The target is a universal stress protein from Halobacteriales: MKLLVGIDRSNRTKAVLETAIERATAMGDEITVAVVETDNGPPTDLLEQEVREFFSERSVDVSIRSLTGHAGSQLVELAEREEFDRVIIDGGRRSPLGKIQLADIAEFVLLNATMTVTLVR

The starting nanobody, numbered sequentially along its chain: QVQLVESGGGLVQAGGSLRLSCAASRSSISFFSMGWYRQAPGKQRELVADIASTGKTYYADSVKGRFTIARDNAKNTAYLQMNSLKPEDTAVYYCNAFDLSGDDNELWGQGTQVTVSS

Predicted structure:
């Protein structure tokens, strides 16, 4: 299967990546990580470097993409365009006041995606 | 386990300077990216500056040339030097630490108020 993992910089990022690795290792899936720029957050190249190291330390192959603009629509559009079988994102319920996180857009992704969406809790 | 404590906020006239400190306890910051976010009333929290564990820095366009982020790993402290302050810089400033390799990915301080009067 082709897995698209959507992440931003949050206290949940490691949990999302570990869930994706566990599934991919068990099933032989291919992982693509989409590093998403959220409003008023750090540029994606900082998090991309951290993701590369994370996967390298675990000896797991990964493809990395950087997405800008509206995170939910960019994830769904990429997943459809490149025919991903599953989208994996954080399923958190609330964001801190004033910082938008990828988990805040999970409802958008669920409503608009045409493939299976996994919410990491 | 790691706790972040901000200090150095306060009231300052436009054109003035402040230096914020973010001290970490119980663990070295050497593996963390350290950053400062700010939030004005009724607005979303926004990134102001970030310094990676490697020393690479990032600044929001609105503060470039006026603010400088630094780290002192020996003191487990990150600093934000704020010069040429404007009323638009008025906000609560939050220290942030991020480490994808550790057990705690992202940590926040409780915030320090910066008020710039005209």
């Amino acid at each position: 299967m082709k897995l698209l993992v959507g992440i931003d910089r949050s206290n949940r990022t490691k949990a999302v990546l570990e869930t994706a690795i566990e599934r991919a290792t068990a099933m032989g899936d291919e992982i693509t990580v989409a590093v998403v720029e959220t409003d008023n957050g750090p540029p994606t190249d900082l998090l991309e470097q951290e993701v590369r190291e994370f996967f390298s330390e675990r000896s797991v192959d990964v493809s990395i993409r950087s997405l800008t603009g509206h995170a939910g629509s960019q994830l769904v559009e990429l997943a459809e365009r490149e025919e991903f079988d599953r989208v994996i994102i954080d399923g958190g319920r609330r964001s801190p006041l004033g910082k938008i996180q990828l988990a805040d857009i999970a409802e958008f992704v669920l409503l608009n995606a045409t493939m299976t969406v996994t919410l990491v809790r | 386990q790691v706790q972040l404590v901000e200090s150095g906020g306060g009231l300052v006239q436009a054109g003035g300077s402040l230096r914020l400190s973010c001290a970490a306890s119980r663990s070295s910051i050497s593996f963390f990216s350290m950053g400062w976010y700010r939030q004005a009333p009724g607005k979303q929290r926004e990134l102001v500056a970030d310094i990676a564990s490697t020393g690479k820095t990032y600044y929001a366009d609105s503060v470039k040339g006026r603010f400088t982020i630094a780290r002192d790993n020996a003191k487990n402290t990150a600093y934000l030097q704020m010069n040429s302050l404007k009323p638009e810089d008025t906000a609560v400033y939050y220290c942030n630490a991020f480490d994808l390799s550790g057990d705690d990915n992202e940590l926040w301080g409780q915030g320090t108020q910066v008020t710039v009067s005209s």

Every structure and outcome here is a computed prediction, not a measurement.

## Position 54

We begin with asparagine in place of the binder's Thr54, and the variant is predicted to bind about as tightly as the starting design. Neither side chain at this CDR2 position makes steady contact with the target, so the swap probably has little to act on. We keep the starting design.

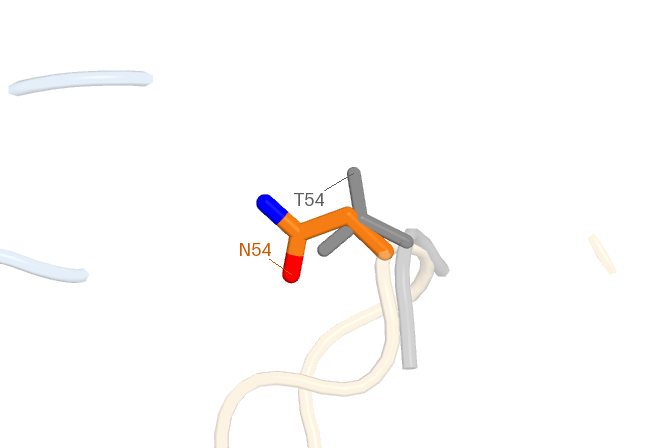
Asparagine in place of Thr54, with the old side chain gray and the new one orange; target residues, blue in these close-ups, are too distant to appear here. Throughout, dashed lines are the polar contacts of just the one model drawn; a bond that most other predictions lack is treated as absent in the text.

## Position 106

With tryptophan in place of Glu106 in CDR3, predicted binding should stay about the same. The glutamate lies against the target's Ser10 and Asn11 and forms a salt bridge with its Lys99. Tryptophan gives up the bridge but also covers target Arg9, so the added surface may offset the lost charge pair. We leave it aside.

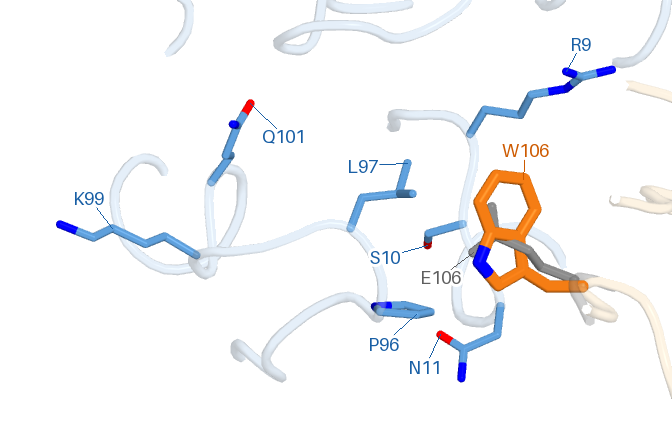
Tryptophan in place of Glu106, with target Arg9, Ser10, Asn11 and Lys99.

## Positions 54 and 99

With asparagine in place of Thr54 and serine in place of Asp99, the binder is predicted to bind better. Asn54 only grazes target Gln49, and CDR3 position 99 has no steady contact before or after, so contacts don't explain the gain. Since Asn54 alone was neutral, the serine or the combination is probably responsible. We carry both forward.

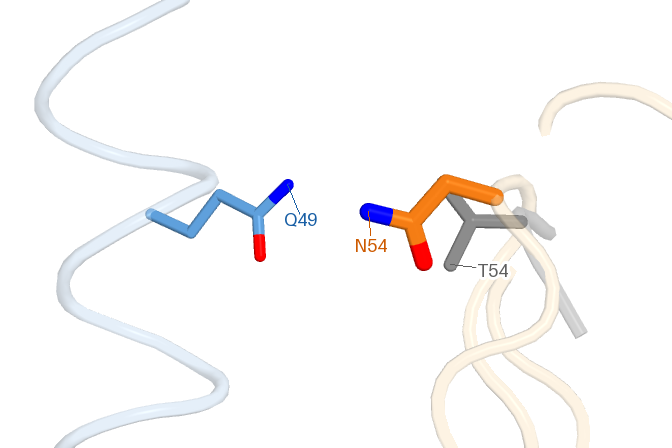
Asparagine in place of Thr54, with target Gln49.

## Positions 50 and 100

Next come tyrosine in place of Asp50 in CDR2 and proline in place of Leu100 in CDR3, giving a looser predicted binder than the best design so far. Tyrosine reduces a salt bridge with target Arg9 to a hydrogen bond. Proline loses leucine's reach to Lys14 and Leu17 on a target helix. Either loss could matter, and we keep neither substitution.

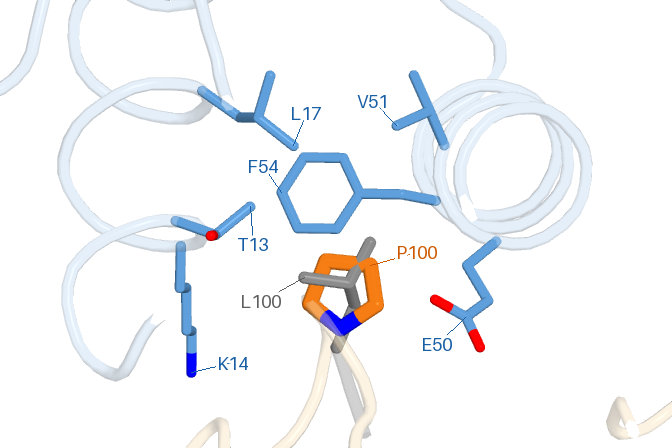
Proline in place of Leu100, with target Thr13, Lys14, Leu17, Glu50 and Phe54.

## Positions 58 and 96

When we put aspartate in place of Tyr58 in CDR2 and serine in place of Asn96 in CDR3, binding is expected to weaken. Aspartate still rests against target Pro43, and position 96 has no steady contact either way. A negative charge may suit this acidic part of the target poorly, but we can't separate the two substitutions. Both are dropped.

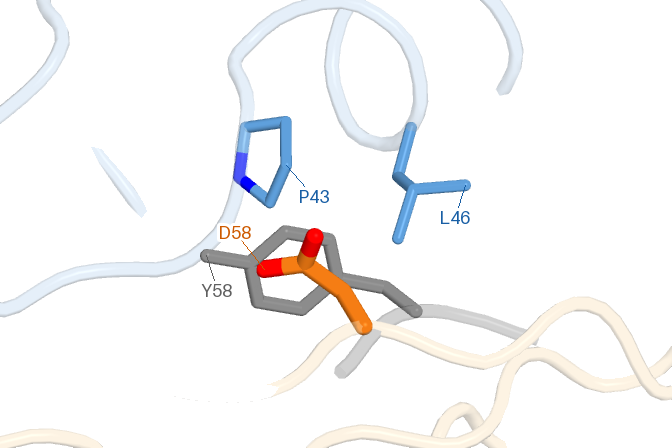
Aspartate in place of Tyr58, with target Pro43 and Leu46.

## Position 56

With arginine in place of Lys56 in CDR2, the binder is predicted to bind much as before. Both side chains form a salt bridge with target Asp45, suggesting that either positive group will serve. Lysine stays.

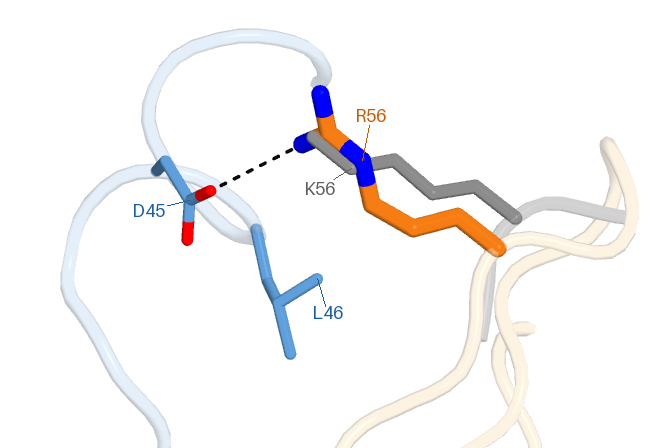
Arginine in place of Lys56, with target Asp45 and Leu46.

## Positions 102 and 106

Now we test arginine in place of both Gly102 and Glu106, and the result is a looser predicted binder. This CDR3 pair loses a backbone hydrogen bond from position 102 to target Lys14, and the salt bridge from position 106 to target Lys99. Adding positive charges beside those lysines and the target's Arg9 is plausibly unfavorable. We discard the pair.

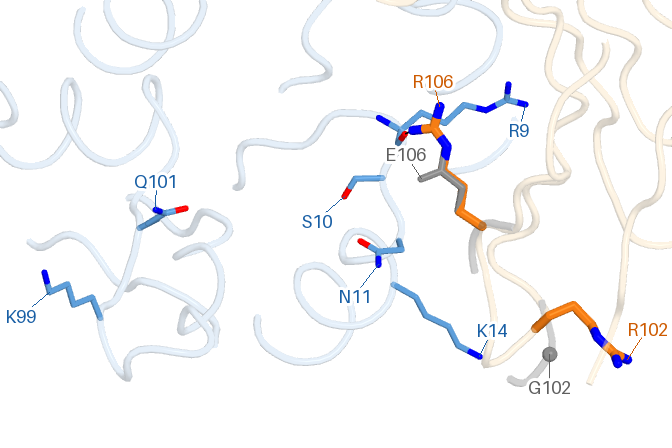
Arginine in place of Gly102 and Glu106, with target Arg9, Asn11, Lys14 and Lys99.

## Position 33

With histidine in place of Ser33 in CDR1, modelled binding holds roughly steady. Histidine preserves serine's hydrogen bond to target Glu50 and also leans against that residue, while the binder's Phe98 loses touch with it. That looks like an even trade, and serine stays.

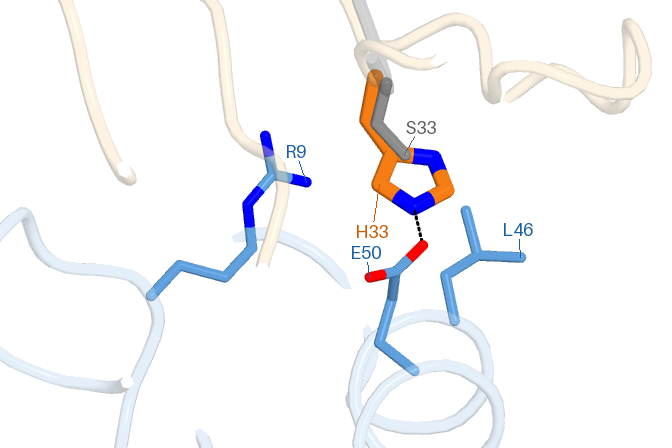
Histidine in place of Ser33, with target Arg9, Leu46 and Glu50.

## Position 101

With tyrosine in place of Ser101 in CDR3, the binder is expected to bind about equally well. Serine just brushes target Lys14, and tyrosine just brushes target Glu53 and Glu57. The ring apparently finds nothing firm to hold, and we don't adopt it.

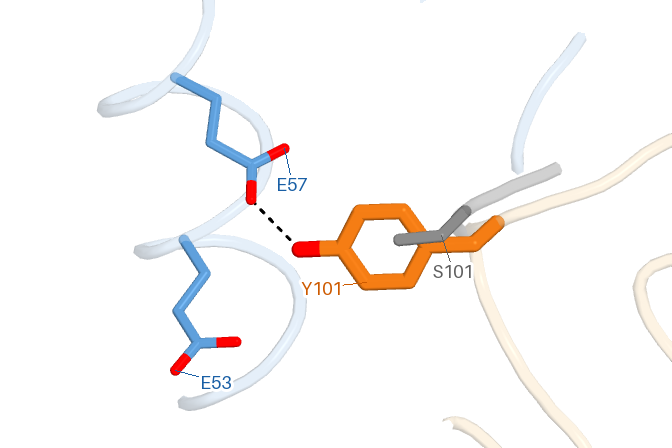
Tyrosine in place of Ser101, with target Glu53 and Glu57.

## Position 33 again

Here we evaluate tyrosine in place of Ser33, and the variant is predicted to bind more loosely than the best design so far. Tyrosine contacts target Arg9, Leu46 and Glu50 and hydrogen-bonds to the Leu46 backbone. But it loses the bond to Glu50 that serine and histidine share, and the binder's framework slips from target Leu97 and Ile100. The larger ring may shift the fit, so we keep serine.

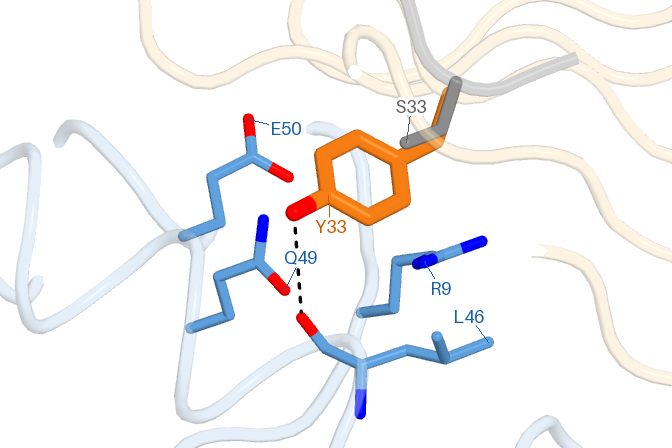
Tyrosine in place of Ser33, with target Arg9, Leu46 and Glu50.

## Position 98

When aspartate goes in place of Phe98 in CDR3, predicted binding weakens sharply. Phenylalanine nestles among the target's Arg9, Ser10, Thr13, Leu47 and Glu50. With aspartate, the complex cannot be modelled reliably, so we have no new contacts to read. A small charged group probably cannot replace this large hydrophobic anchor, and Phe98 remains.

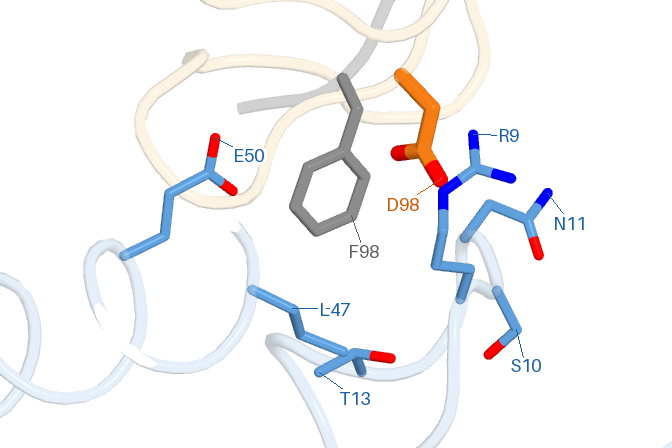
Aspartate in place of Phe98, with target Arg9, Ser10, Thr13, Leu47 and Glu50.

## Position 58

With lysine in place of Tyr58, the binder is predicted to bind better. Tyrosine only rests against target Pro43. Lysine retains that contact and adds a salt bridge to target Glu37 and a hydrogen bond to the backbone of target Gly41. A long, positive side chain seems well matched here, and this becomes the best design so far.

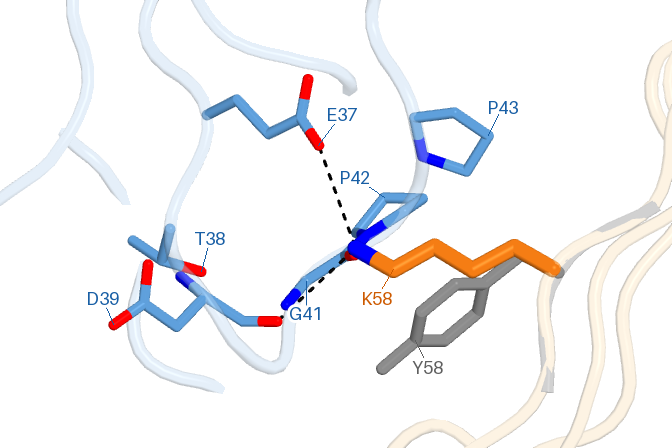
Lysine in place of Tyr58, the old binder laid onto the new pose, with target Glu37, Gly41 and Pro43.

## Positions 53 and 106

We next try glycine in place of Ser53 in CDR2 and serine in place of Glu106, and get a looser predicted binder. Position 53 skims target Leu46 either way. Ser106 still touches target Asn11 but loses Ser10 and the salt bridge to Lys99, without the compensating surface of tryptophan. That may be the cost, though the glycine could contribute. Neither is kept.

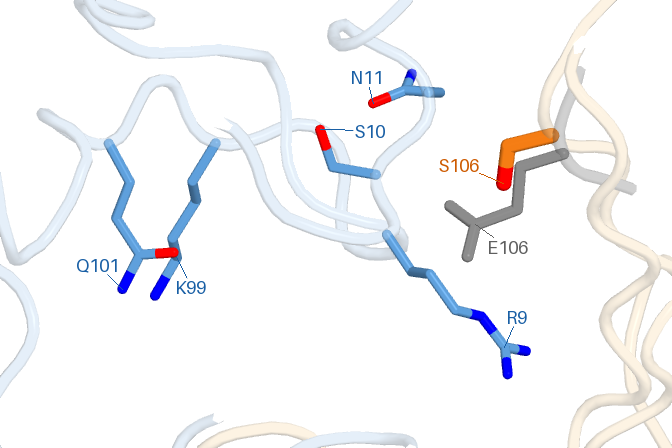
Serine in place of Glu106, with target Ser10, Asn11 and Lys99.

## Position 105

With aspartate in place of Asn105 in CDR3, binding should weaken, by prediction. Asparagine hydrogen-bonds to the backbone of target Ser10. Aspartate bonds to the backbone of target Lys14 instead, forming no salt bridge, while the binder's Leu100 loses contact with target Lys14 and Leu17. The loop may be seated less well, so asparagine stays.

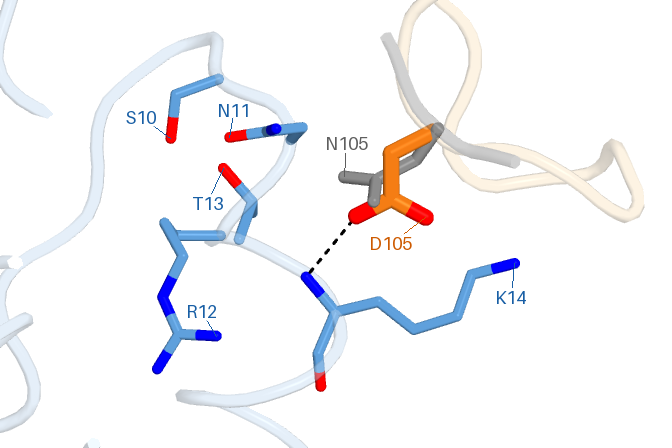
Aspartate in place of Asn105, with target Ser10, Asn11 and Lys14.

## Position 101 again

With lysine in place of Ser101, the binder is expected to bind better. Serine has only a glancing contact, now with target Glu50, whereas lysine forms a salt bridge with Glu53 on the same helix. Since tyrosine was neutral here, charge probably matters more than size. We carry Lys101 forward.

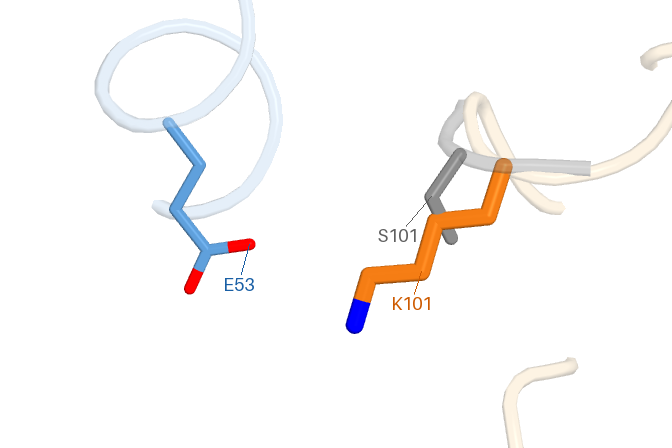
Lysine in place of Ser101, with target Glu53.

## Position 52

Now we evaluate glycine in place of Ala52 in CDR2, and it gives a tighter predicted binder than the best design so far. Alanine sits against target Leu46. Glycine hardly touches it, but the binder's Asn54 now takes up that contact. Removing the methyl group may let the loop settle more comfortably, and we keep the glycine.

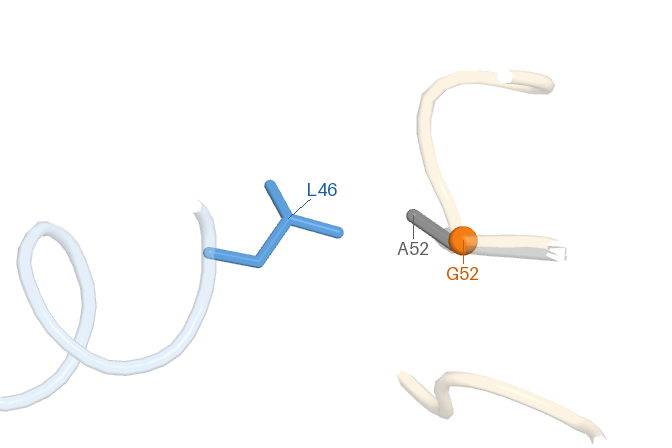
Glycine in place of Ala52, with target Leu46.

## Position 54 again

When we put tryptophan in place of Asn54, predicted binding weakens greatly. Asparagine lies against target Leu46, while tryptophan merely grazes target Gln49. Elsewhere, the binder's Lys58 loses its salt bridge to target Glu37, and its Ser99 loses a hydrogen bond to target Glu50. The bulky ring seems to disturb the wider fit, so asparagine stays.

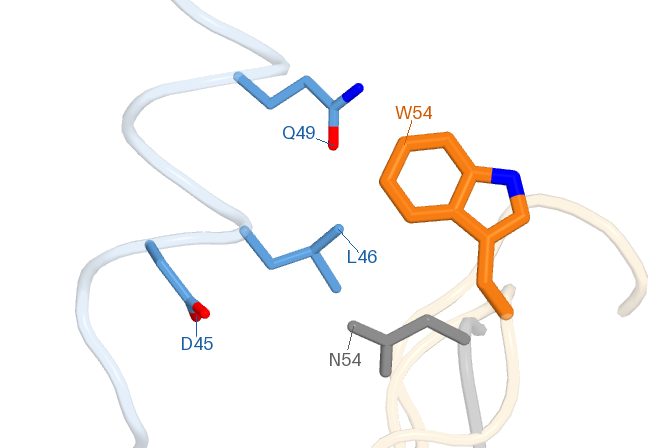
Tryptophan in place of Asn54, with target Asp45, Leu46 and Gln49.

## Position 58 again

With tyrosine in place of Lys58, restoring the original residue, the binder is predicted to bind far worse. Contact with target Pro43 survives, but the salt bridge to Glu37 and the hydrogen bond to the Gly41 backbone disappear. This reversal supports the inference that lysine's polar contacts matter, and we keep Lys58.

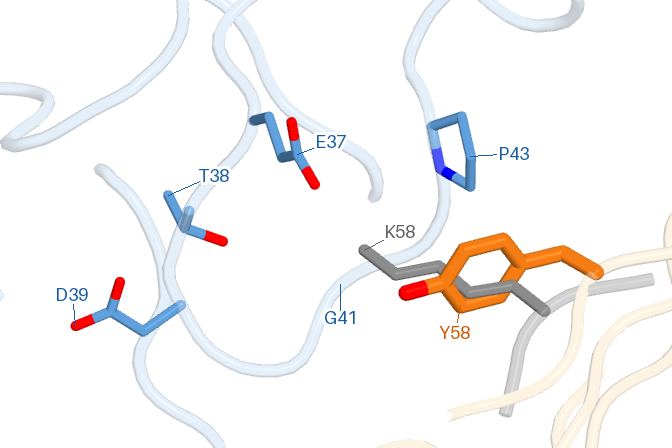
Tyrosine in place of Lys58, with target Glu37, Gly41 and Pro43.

## What this target wants

The best design overall carries Gly52, Asn54, Lys58, Ser99 and Lys101. Its modelled interface is confident, and it is predicted to bind far better than the starting design.

Its sequence: QVQLVESGGGLVQAGGSLRLSCAASRSSISFFSMGWYRQAPGKQRELVADIGSNGKTKYADSVKGRFTIARDNAKNTAYLQMNSLKPEDTAVYYCNAFSLKGDDNELWGQGTQVTVSS

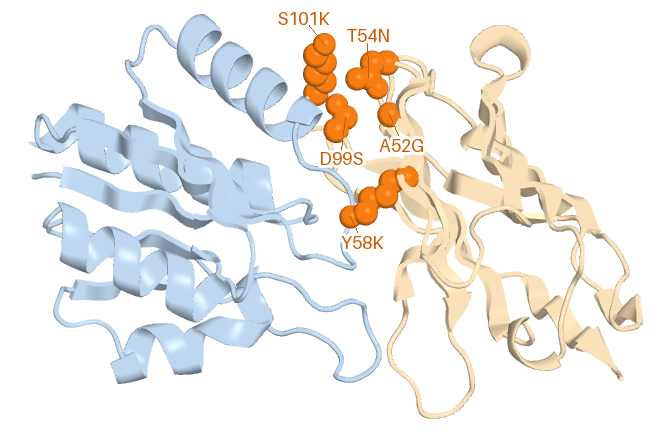
The final complex, with the target pale blue, the binder pale orange and the side chains that differ from the start as orange spheres.

The predictions favor a hydrophobic center ringed by matched charges. In the binder's CDR3, Phe98 fills the space by target Arg9 and Leu47, while Leu100 reaches target Leu17 and Val51. Positive side chains at binder positions 56, 58 and 101 meet target Asp45, Glu37 and Glu53, respectively. The binder's Asp50 and Glu106 answer target Arg9 and Lys99, although tryptophan is tolerated at 106. Framework residues Tyr37, Gln39, Gln44 and Trp108 hold the target loop from Leu97 to Ile100.

Elsewhere, the predictions favor modest side chains on the binder: glycine at 52 and asparagine at 54 beside target Leu46, serine at 99 bonding to target Glu50, and neutral asparagine at 105. They argue against aspartate at 98 or 105, tyrosine at 33 or 58, tryptophan at 54, and paired arginines at 102 and 106, facing the target's positive patch.